Side-chain edits in a minibinder against a 2OG-Fe(II) oxygenase

The target is a 2OG-Fe(II) oxygenase superfamily protein from Planctomycetota.

Target sequence: MQTIELADGGVLFYEDLFLDASEADRYFEILRDRCQWEQKPGVFGYMQPRLISSYGDSGLSYRYSGRDYAALPWFPELVELKQKVESVLGTYNYCLLNRYRNGSDSMGWHADDEPEMGNTIGSLSLGATRKFRIRHNQSRETRTFLVGNGTLIIMTGSMQQYWQHEVPKTKQPVGERINLTFRQVIPLSGRR

Starting binder sequence: VTVEYSSMTDEKLILKATLDDGRRLALEADLSREDDSIADAESYLADGDSYEYFSGDLQIYSDDGKDVAIRVYNDDDPDSVYDVTFTR

The two are predicted to dock like this:
Amino acid sequence: MQTIELADGGVLFYEDLFLDASEADRYFEILRDRCQWEQKPGVFGYMQPRLISSYGDSGLSYRYSGRDYAALPWFPELVELKQKVESVLGTYNYCLLNRYRNGSDSMGWHADDEPEMGNTIGSLSLGATRKFRIRHNQSRETRTFLVGNGTLIIMTGSMQQYWQHEVPKTKQPVGERINLTFRQVIPLSGRR
Amino acid sequence: VTVEYSSMTDEKLILKATLDDGRRLALEADLSREDDSIADAESYLADGDSYEYFSGDLQIYSDDGKDVAIRVYNDDDPDSVYDVTFTR
């Protein structure tokens, strides 16, 4: 497990062998087959360049780019992965999964900084290796990580306040990637 | 460049335009961050019946309170830029 301290109090943990290949392959197949995948619309009705699925404690929703992602109930294999990530750092009640079907699927620069979010984000990668880039909001300092099968990234500290991250497109022929983003959603009193 | 829709608030820019080569650019940019001259944009570039998503920086290089001029960069094609001027 590498610990990387970043400008403005960002902290990133990186482990490319968090799950071994056989364990990671097993979870990849289970999640690919069992999750309820959907593609959400973006601006002007264009479709977002990825599939998603969302799981969490009863009654939770997650908001991203002005859209709510209601949680489906946990299932055992997903709870196993949540507990493995929690054994390293964090307490999580919500998981947004992103599925990149090929190199044309991507996720642009963003932060997980909604007001109802805890500071610690656990990101577990399964399947094909993709680039994961982080960039400082002001200095534009950029770093690139390879997130392959069984790779764990945990972002904490002020990371989501001062840094963004992305998974860029690639023209290289790549297989599917499933990323699990674990987070703690802090319930809002009176939210309807 | 012909702008077909623009909506700009302190927090968000939504824009649709037809470029001089006939392709159509559609984007959403988050303006709520502290660097108000550069924002991150999620964009779609359509050609006929097909489209591609891309992300990149959006630079506001002129804003006189009425007319706004922007440059949109494409992270997947660094040599491409898209210049658009629109009314707030």

All structures and binding outcomes here are computed predictions, not measurements.

The parent sequence, meaning the best design so far, is initially the starting binder. Its Glu28 rests against target Val43, and its Ala46 grazes target Tyr46. What is the expected affinity change with tryptophan in place of both Glu28 and Ala46?

Result: A large decrease. The mutant cannot be placed reliably on the target. These strand positions probably lack room for two bulky rings, though either edit could be responsible. Neither is kept.

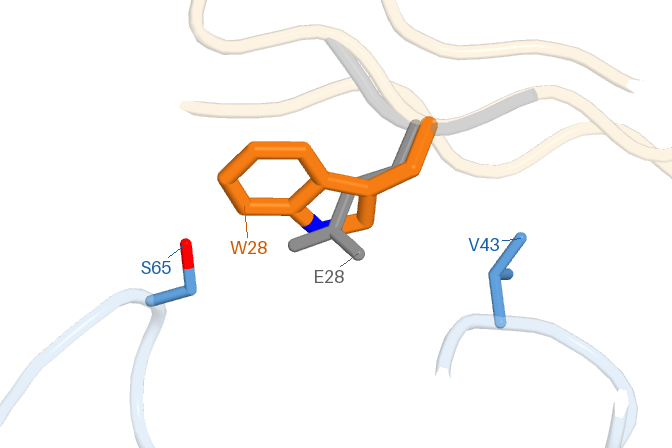
Tryptophan in place of Glu28, overlaid on the parent's pose near target Val43 and Ser65, with the old side chain gray, the new one orange and target residues blue. The close-ups each come from a single predicted structure, whose polar contacts are dashed; some don't hold up in repeat predictions, and the text doesn't count them.

Binder Glu52 lightly touches target Lys169, with which binder Asp76 forms a salt bridge. True or false: tyrosine in place of Glu52, with serine in place of Asp76, is predicted to favor binding.

Result: False; predicted binding is much poorer, and the parent stays. No dependable pose emerges. Removing both acids may leave the target lysine without a charge partner.

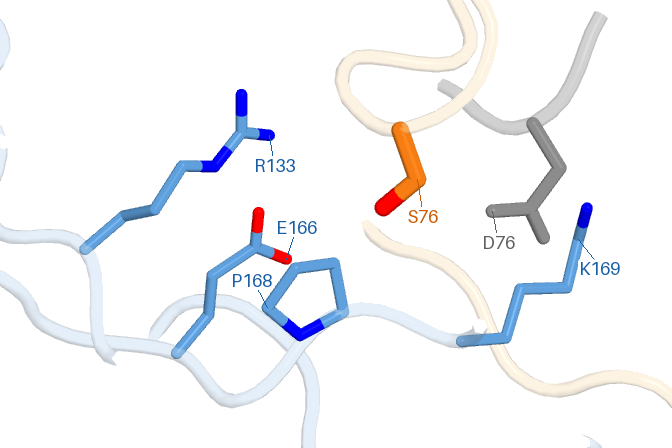
Serine in place of Asp76, with target Arg133, Glu166, Pro168 and Lys169.

Binder Asp40 lies against target Trp109, pairs with target Arg135 and hydrogen-bonds to target Gln164, while binder Asp76 pairs with target Lys169. Is arginine in place of Asp40, with glutamate in place of Asp76, a predicted downgrade?

Result: No, essentially a lateral move, and it is not adopted. Arg40 still meets the tryptophan and Glu76 the lysine, but both salt bridges disappear and Arg40 sits near the like-charged target Arg135. Those bridges may contribute little overall.

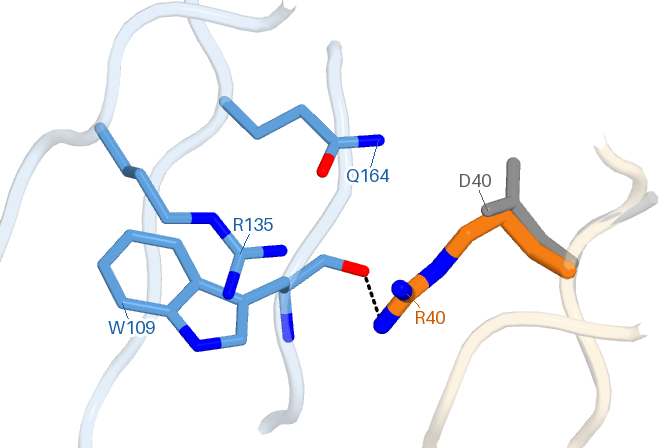
Arginine in place of Asp40, with the old binder overlaid on the new pose, near target Trp109, Arg135 and Gln164.

Binder Arg33 brushes target Asn137 and Gln164, while binder Tyr82 has no lasting target contact. What do glycine in place of Arg33 and phenylalanine in place of Tyr82 do to the modelled strength of the complex?

Result: Nothing notable, so the parent stands. Neither new residue holds a target contact. Binder Tyr53 and Asp75 lose hydrogen bonds to target Gly108 and Trp109 respectively, suggesting that these bonds are dispensable.

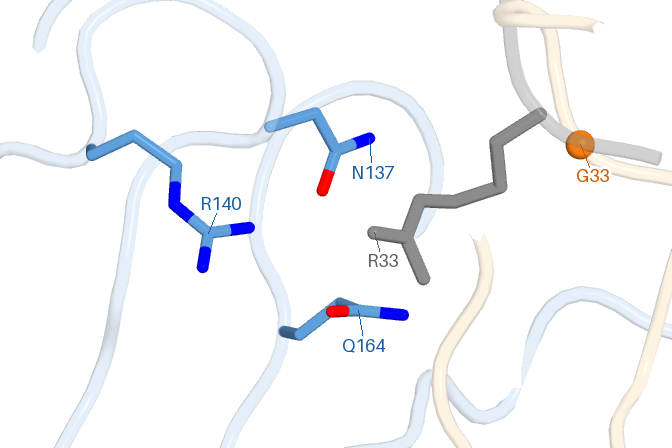
Glycine in place of Arg33, with target Asn137, Arg140 and Gln164.

Asp35, in a binder loop, makes no steady target contact, and Ser55, on the binder's fifth strand, skims target Gly108 and Glu166. What is the expected affinity change with valine in place of Asp35 and asparagine in place of Ser55?

Result: An increase, and both edits enter the parent sequence. Val35 settles against target Gln138, while Asn55 only grazes target Gly108. The added loop packing may outweigh polar contacts lost elsewhere, including the bridge from binder Asp57 to target Arg135, but neither edit can be credited alone.

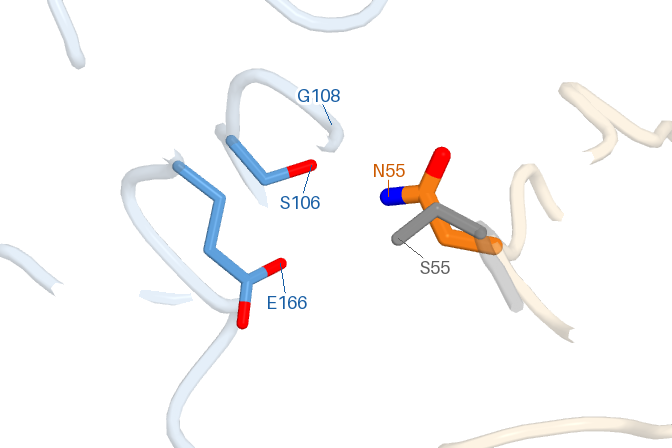
Asparagine in place of Ser55, with target Ser106, Gly108 and Glu166.

Binder Arg33 now pairs with target Asp113 and leans on target Gln164; binder Asp40 still meets target Trp109 and Arg135. True or false: valine in place of Arg33, with isoleucine in place of Asp40, is predicted to favor binding.

Result: False; predicted binding is about the same, and the edits are dropped. Val33 just reaches target Asn137, and Ile40 target Trp109. New contacts from binder Glu34, Val35 and Ser37 to target Gln138, Asn137 and Arg140 may offset the lost salt bridges.

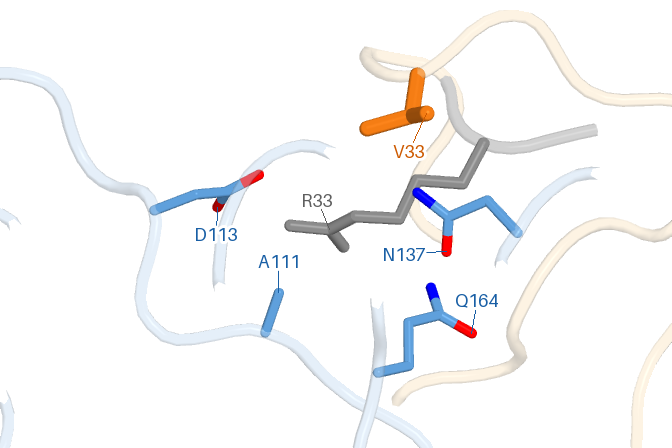
Valine in place of Arg33, with target Ala111, Asp113, Asn137 and Gln164.

Tyr44, on the binder's fourth strand, nestles against target Val43 and Tyr46, while binder Asn55 grazes target Gly108. Should leucine in place of Tyr44, with valine in place of Asn55, be considered a predicted downgrade?

Result: Yes, a severe one, and the parent is retained. The mutant finds no convincing bound arrangement. Leucine may fail to cover this hydrophobic patch as a flat ring does, although the valine could also be at fault.

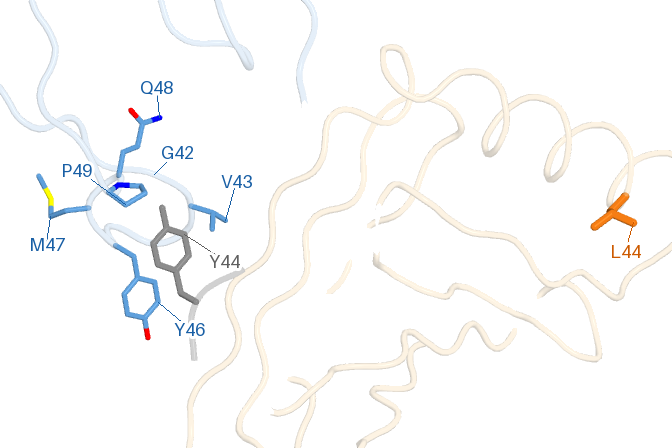
Leucine in place of Tyr44, overlaid on the parent's pose near target Val43, Tyr46 and Met47.

Binder Asp40 sits against target Trp109 and forms a salt bridge with target Arg135. What does asparagine in place of Asp40 do to the computed strength of the complex?

Result: Strengthens it, and the edit is carried forward. Asn40 keeps the tryptophan contact, and target Arg135 pairs with binder Asp57 again. Losing the acid is probably not the whole explanation, since the mutants with arginine or isoleucine here gain nothing. A small, neutral, polar side chain seems to fit best.

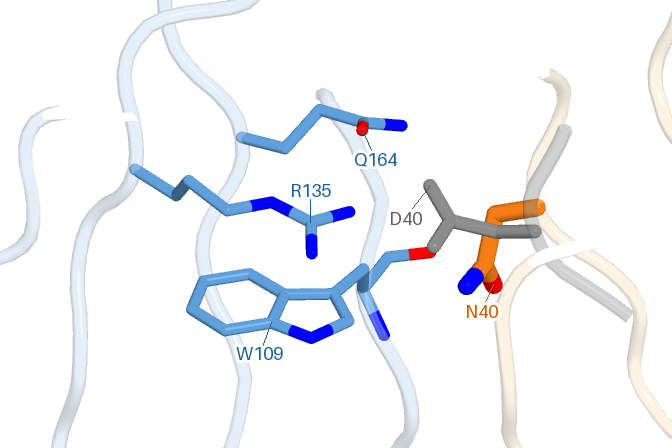
Asparagine in place of Asp40, with target Trp109, Arg135 and Gln164.

Binder Tyr44 now contacts target Val43, Tyr46 and Met47. What is the expected affinity change with phenylalanine in place of Tyr44?

Result: None to speak of, and tyrosine stays. Phe44 covers the same residues, which suggests that the ring does the work and the hydroxyl adds little.

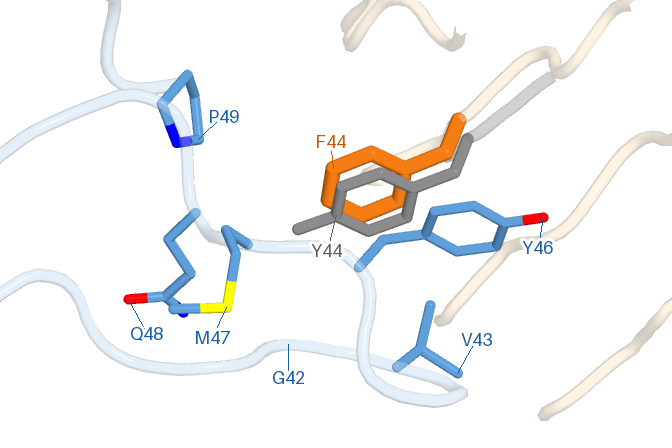
Phenylalanine in place of Tyr44, with target Val43, Tyr46 and Met47.

Binder Leu27 and Glu42 make only glancing contact with target Val43 and Tyr64 respectively. True or false: methionine in place of Leu27, with leucine in place of Glu42, is predicted to favor binding.

Result: False; the pair strongly disfavors predicted binding and is discarded. No reliable pose is found. The faint original contacts do not explain so large a loss.

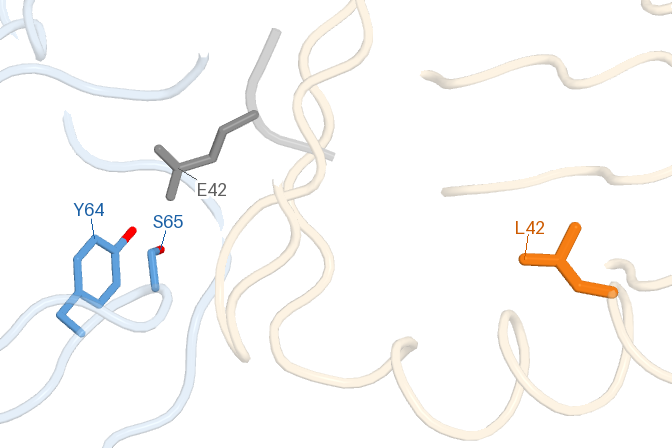
Leucine in place of Glu42, overlaid on the parent's pose near target Tyr64 and Ser65.

Salt bridges join binder Arg33 to target Asp113, and binder Asp57 to target Arg135 and Arg140. Is lysine in place of Arg33, with threonine in place of Asp57, a predicted downgrade from the parent sequence?

Result: No, a sideways step that leaves the parent unchanged. Lys33 preserves its bridge, while Thr57 scarcely reaches target Arg140. Compensation may come from binder Asn40, now hydrogen-bonded to target Arg135 and Gln164, and binder Glu52, now paired with target Lys169.

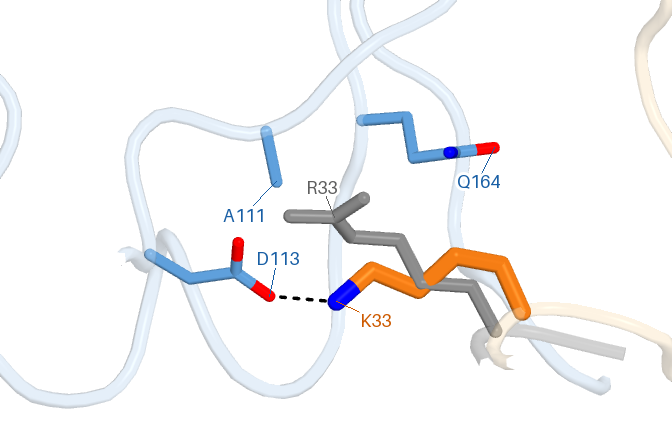
Lysine in place of Arg33, with target Ala111, Asp113 and Gln164.

Ile14, on the binder's second strand, presses against target Phe44. What does lysine in place of Ile14 do to the modelled strength of the complex?

Result: Nothing notable, so isoleucine remains. Lys14 lies along target Val43 and Phe44, its long hydrocarbon stem plausibly standing in for the isoleucine.

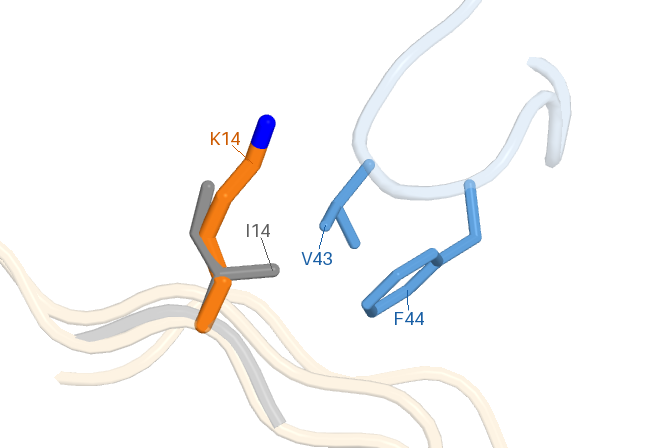
Lysine in place of Ile14, with target Val43 and Phe44.

Binder Arg33 pairs with target Asp113. What is the expected affinity change with phenylalanine in place of Arg33?

Result: A decrease, and arginine stays. Phe33 rests on target Ala111 and Asp113, while binder Asp76 leaves target Lys169 for target Arg133. Mutants with glycine or valine here hold level without the bridge, so the cost may come from setting a bulky nonpolar ring against an acid.

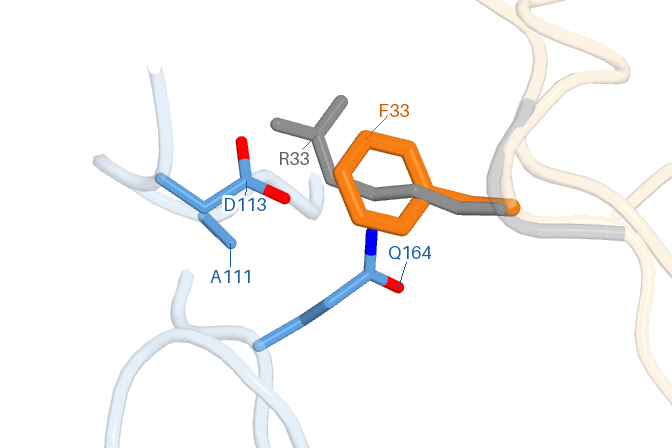
Phenylalanine in place of Arg33, with target Ala111, Asp113 and Gln164.

On the binder's fourth strand, Ile38 brushes target Arg140 and Glu42 brushes target Tyr64. True or false: tryptophan in place of Ile38, with valine in place of Glu42, is predicted to favor binding.

Result: False; predicted binding weakens, and neither edit is kept. Trp38 lies against target Arg140, Val42 grazes target Val43, and binder Asn55 loses its packing with target Gly108. Replacing Glu42 is a plausible cause, though this pair cannot establish that.

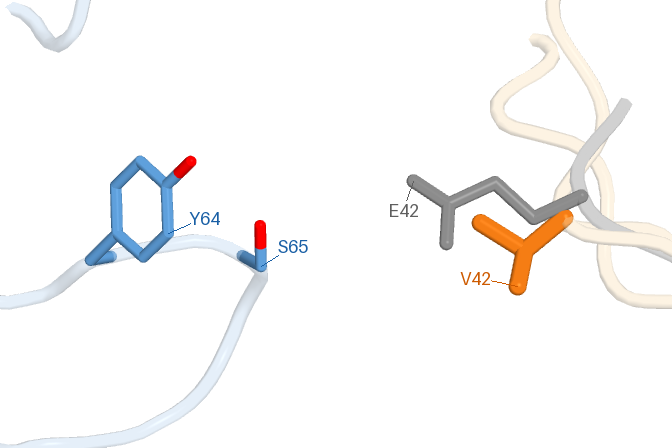
Valine in place of Glu42, with target Tyr64 and Ser65.

Binder Glu42 has only its marginal contact with target Tyr64. Should alanine in place of Glu42, on its own, be considered a predicted downgrade?

Result: Yes, a large one, so glutamate is retained. The mutant has no trustworthy pose. Every mutant lacking Glu42 fares worse, and this one isolates the position. Its charge or polarity may matter, but the contacts do not show why.

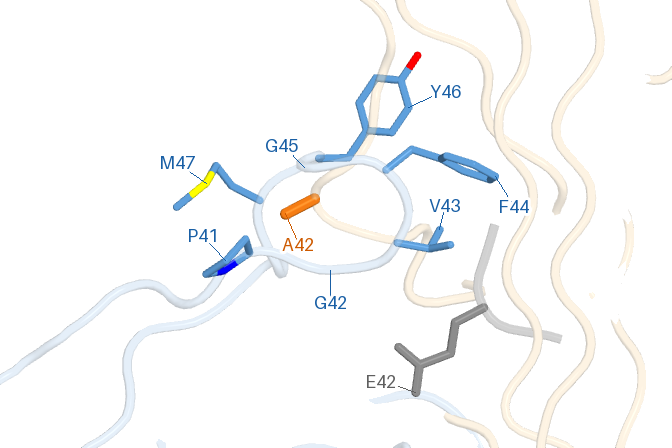
Alanine in place of Glu42, overlaid on the parent's pose near target Val43, Phe44 and Tyr46.

Binder Tyr5 and Ala26 both lie against target Phe44, and Ala26 also meets target Tyr46. What do glutamine in place of Tyr5 and phenylalanine in place of Ala26 do to the computed strength of the complex?

Result: Weaken it greatly, and both are dropped. The new residues keep the same partners, but binder Ala46 loses its packing with target Tyr46, and binder Tyr51 its hydrogen bond to the backbone of target Met47. Phe26 may wedge the surfaces apart, or the Tyr5 ring may be missed.

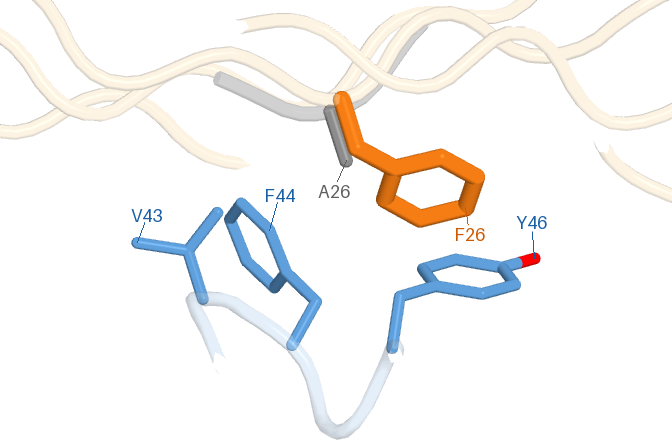
Phenylalanine in place of Ala26, with target Val43, Phe44 and Tyr46.

Arg24 and Tyr61, on the binder's third and fifth strands, make no persistent target contact. What is the expected affinity change with threonine in place of Arg24 and leucine in place of Tyr61?

Result: An increase, and both edits are kept. Thr24 just reaches target Tyr46, and Leu61 has no steady partner. Binder Glu52 gains a bridge to target Lys169, binder Asp57 loses one to target Arg135, and binder Asn40 trades packing against target Trp109 for a hydrogen bond to its backbone. The benefit may be indirect, as the edited residues' own contacts do not explain it.

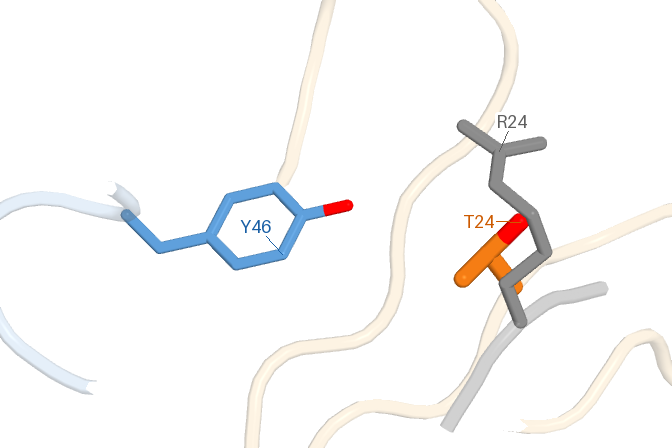
Threonine in place of Arg24, with target Tyr46.

The best design overall carries Thr24, Val35, Asn40, Asn55 and Leu61. It has a confidently modelled interface and is predicted to bind far better than the starting binder.

Final binder sequence: VTVEYSSMTDEKLILKATLDDGRTLALEADLSREVDSIANAESYLADGDSYEYFNGDLQILSDDGKDVAIRVYNDDDPDSVYDVTFTR

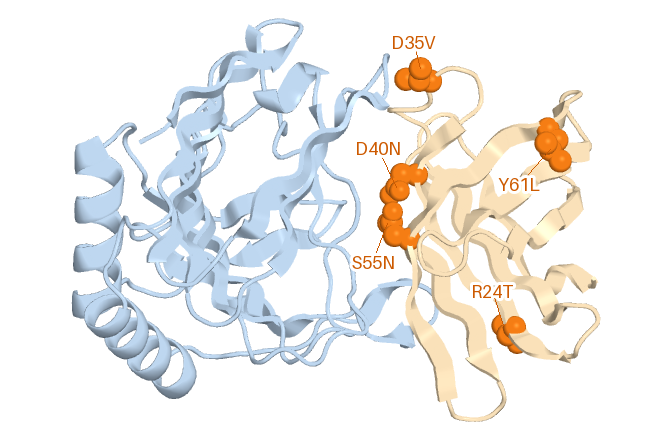
The whole final complex, with the target pale blue, the binder pale orange and side chains that differ from the start as orange spheres.

The predictions favor a binder that closely covers target Val43, Phe44, Tyr46 and Met47, using binder Tyr5, Ile14, Lys16, Ala26, Glu28, Tyr44, Ala46 and Tyr51. Position 44 accepts tyrosine or phenylalanine, and position 14 isoleucine or lysine. Large rings at 26, 28 and 46, and loss of the rings at 5 and 44, appear best avoided, though that evidence comes from paired edits.

Around this patch, the predictions favor asparagine at binder position 40 beside target Trp109, and probably an acid at 52 or 76 facing target Lys169, which binder Tyr53 also holds through its backbone. Arginine or lysine suits position 33 opposite target Asp113, whereas phenylalanine does not. Binder Val35 with Asn55, and Thr24 with Leu61, are favored as pairs. Binder Glu42 is best left in place, however little of the target it seems to touch.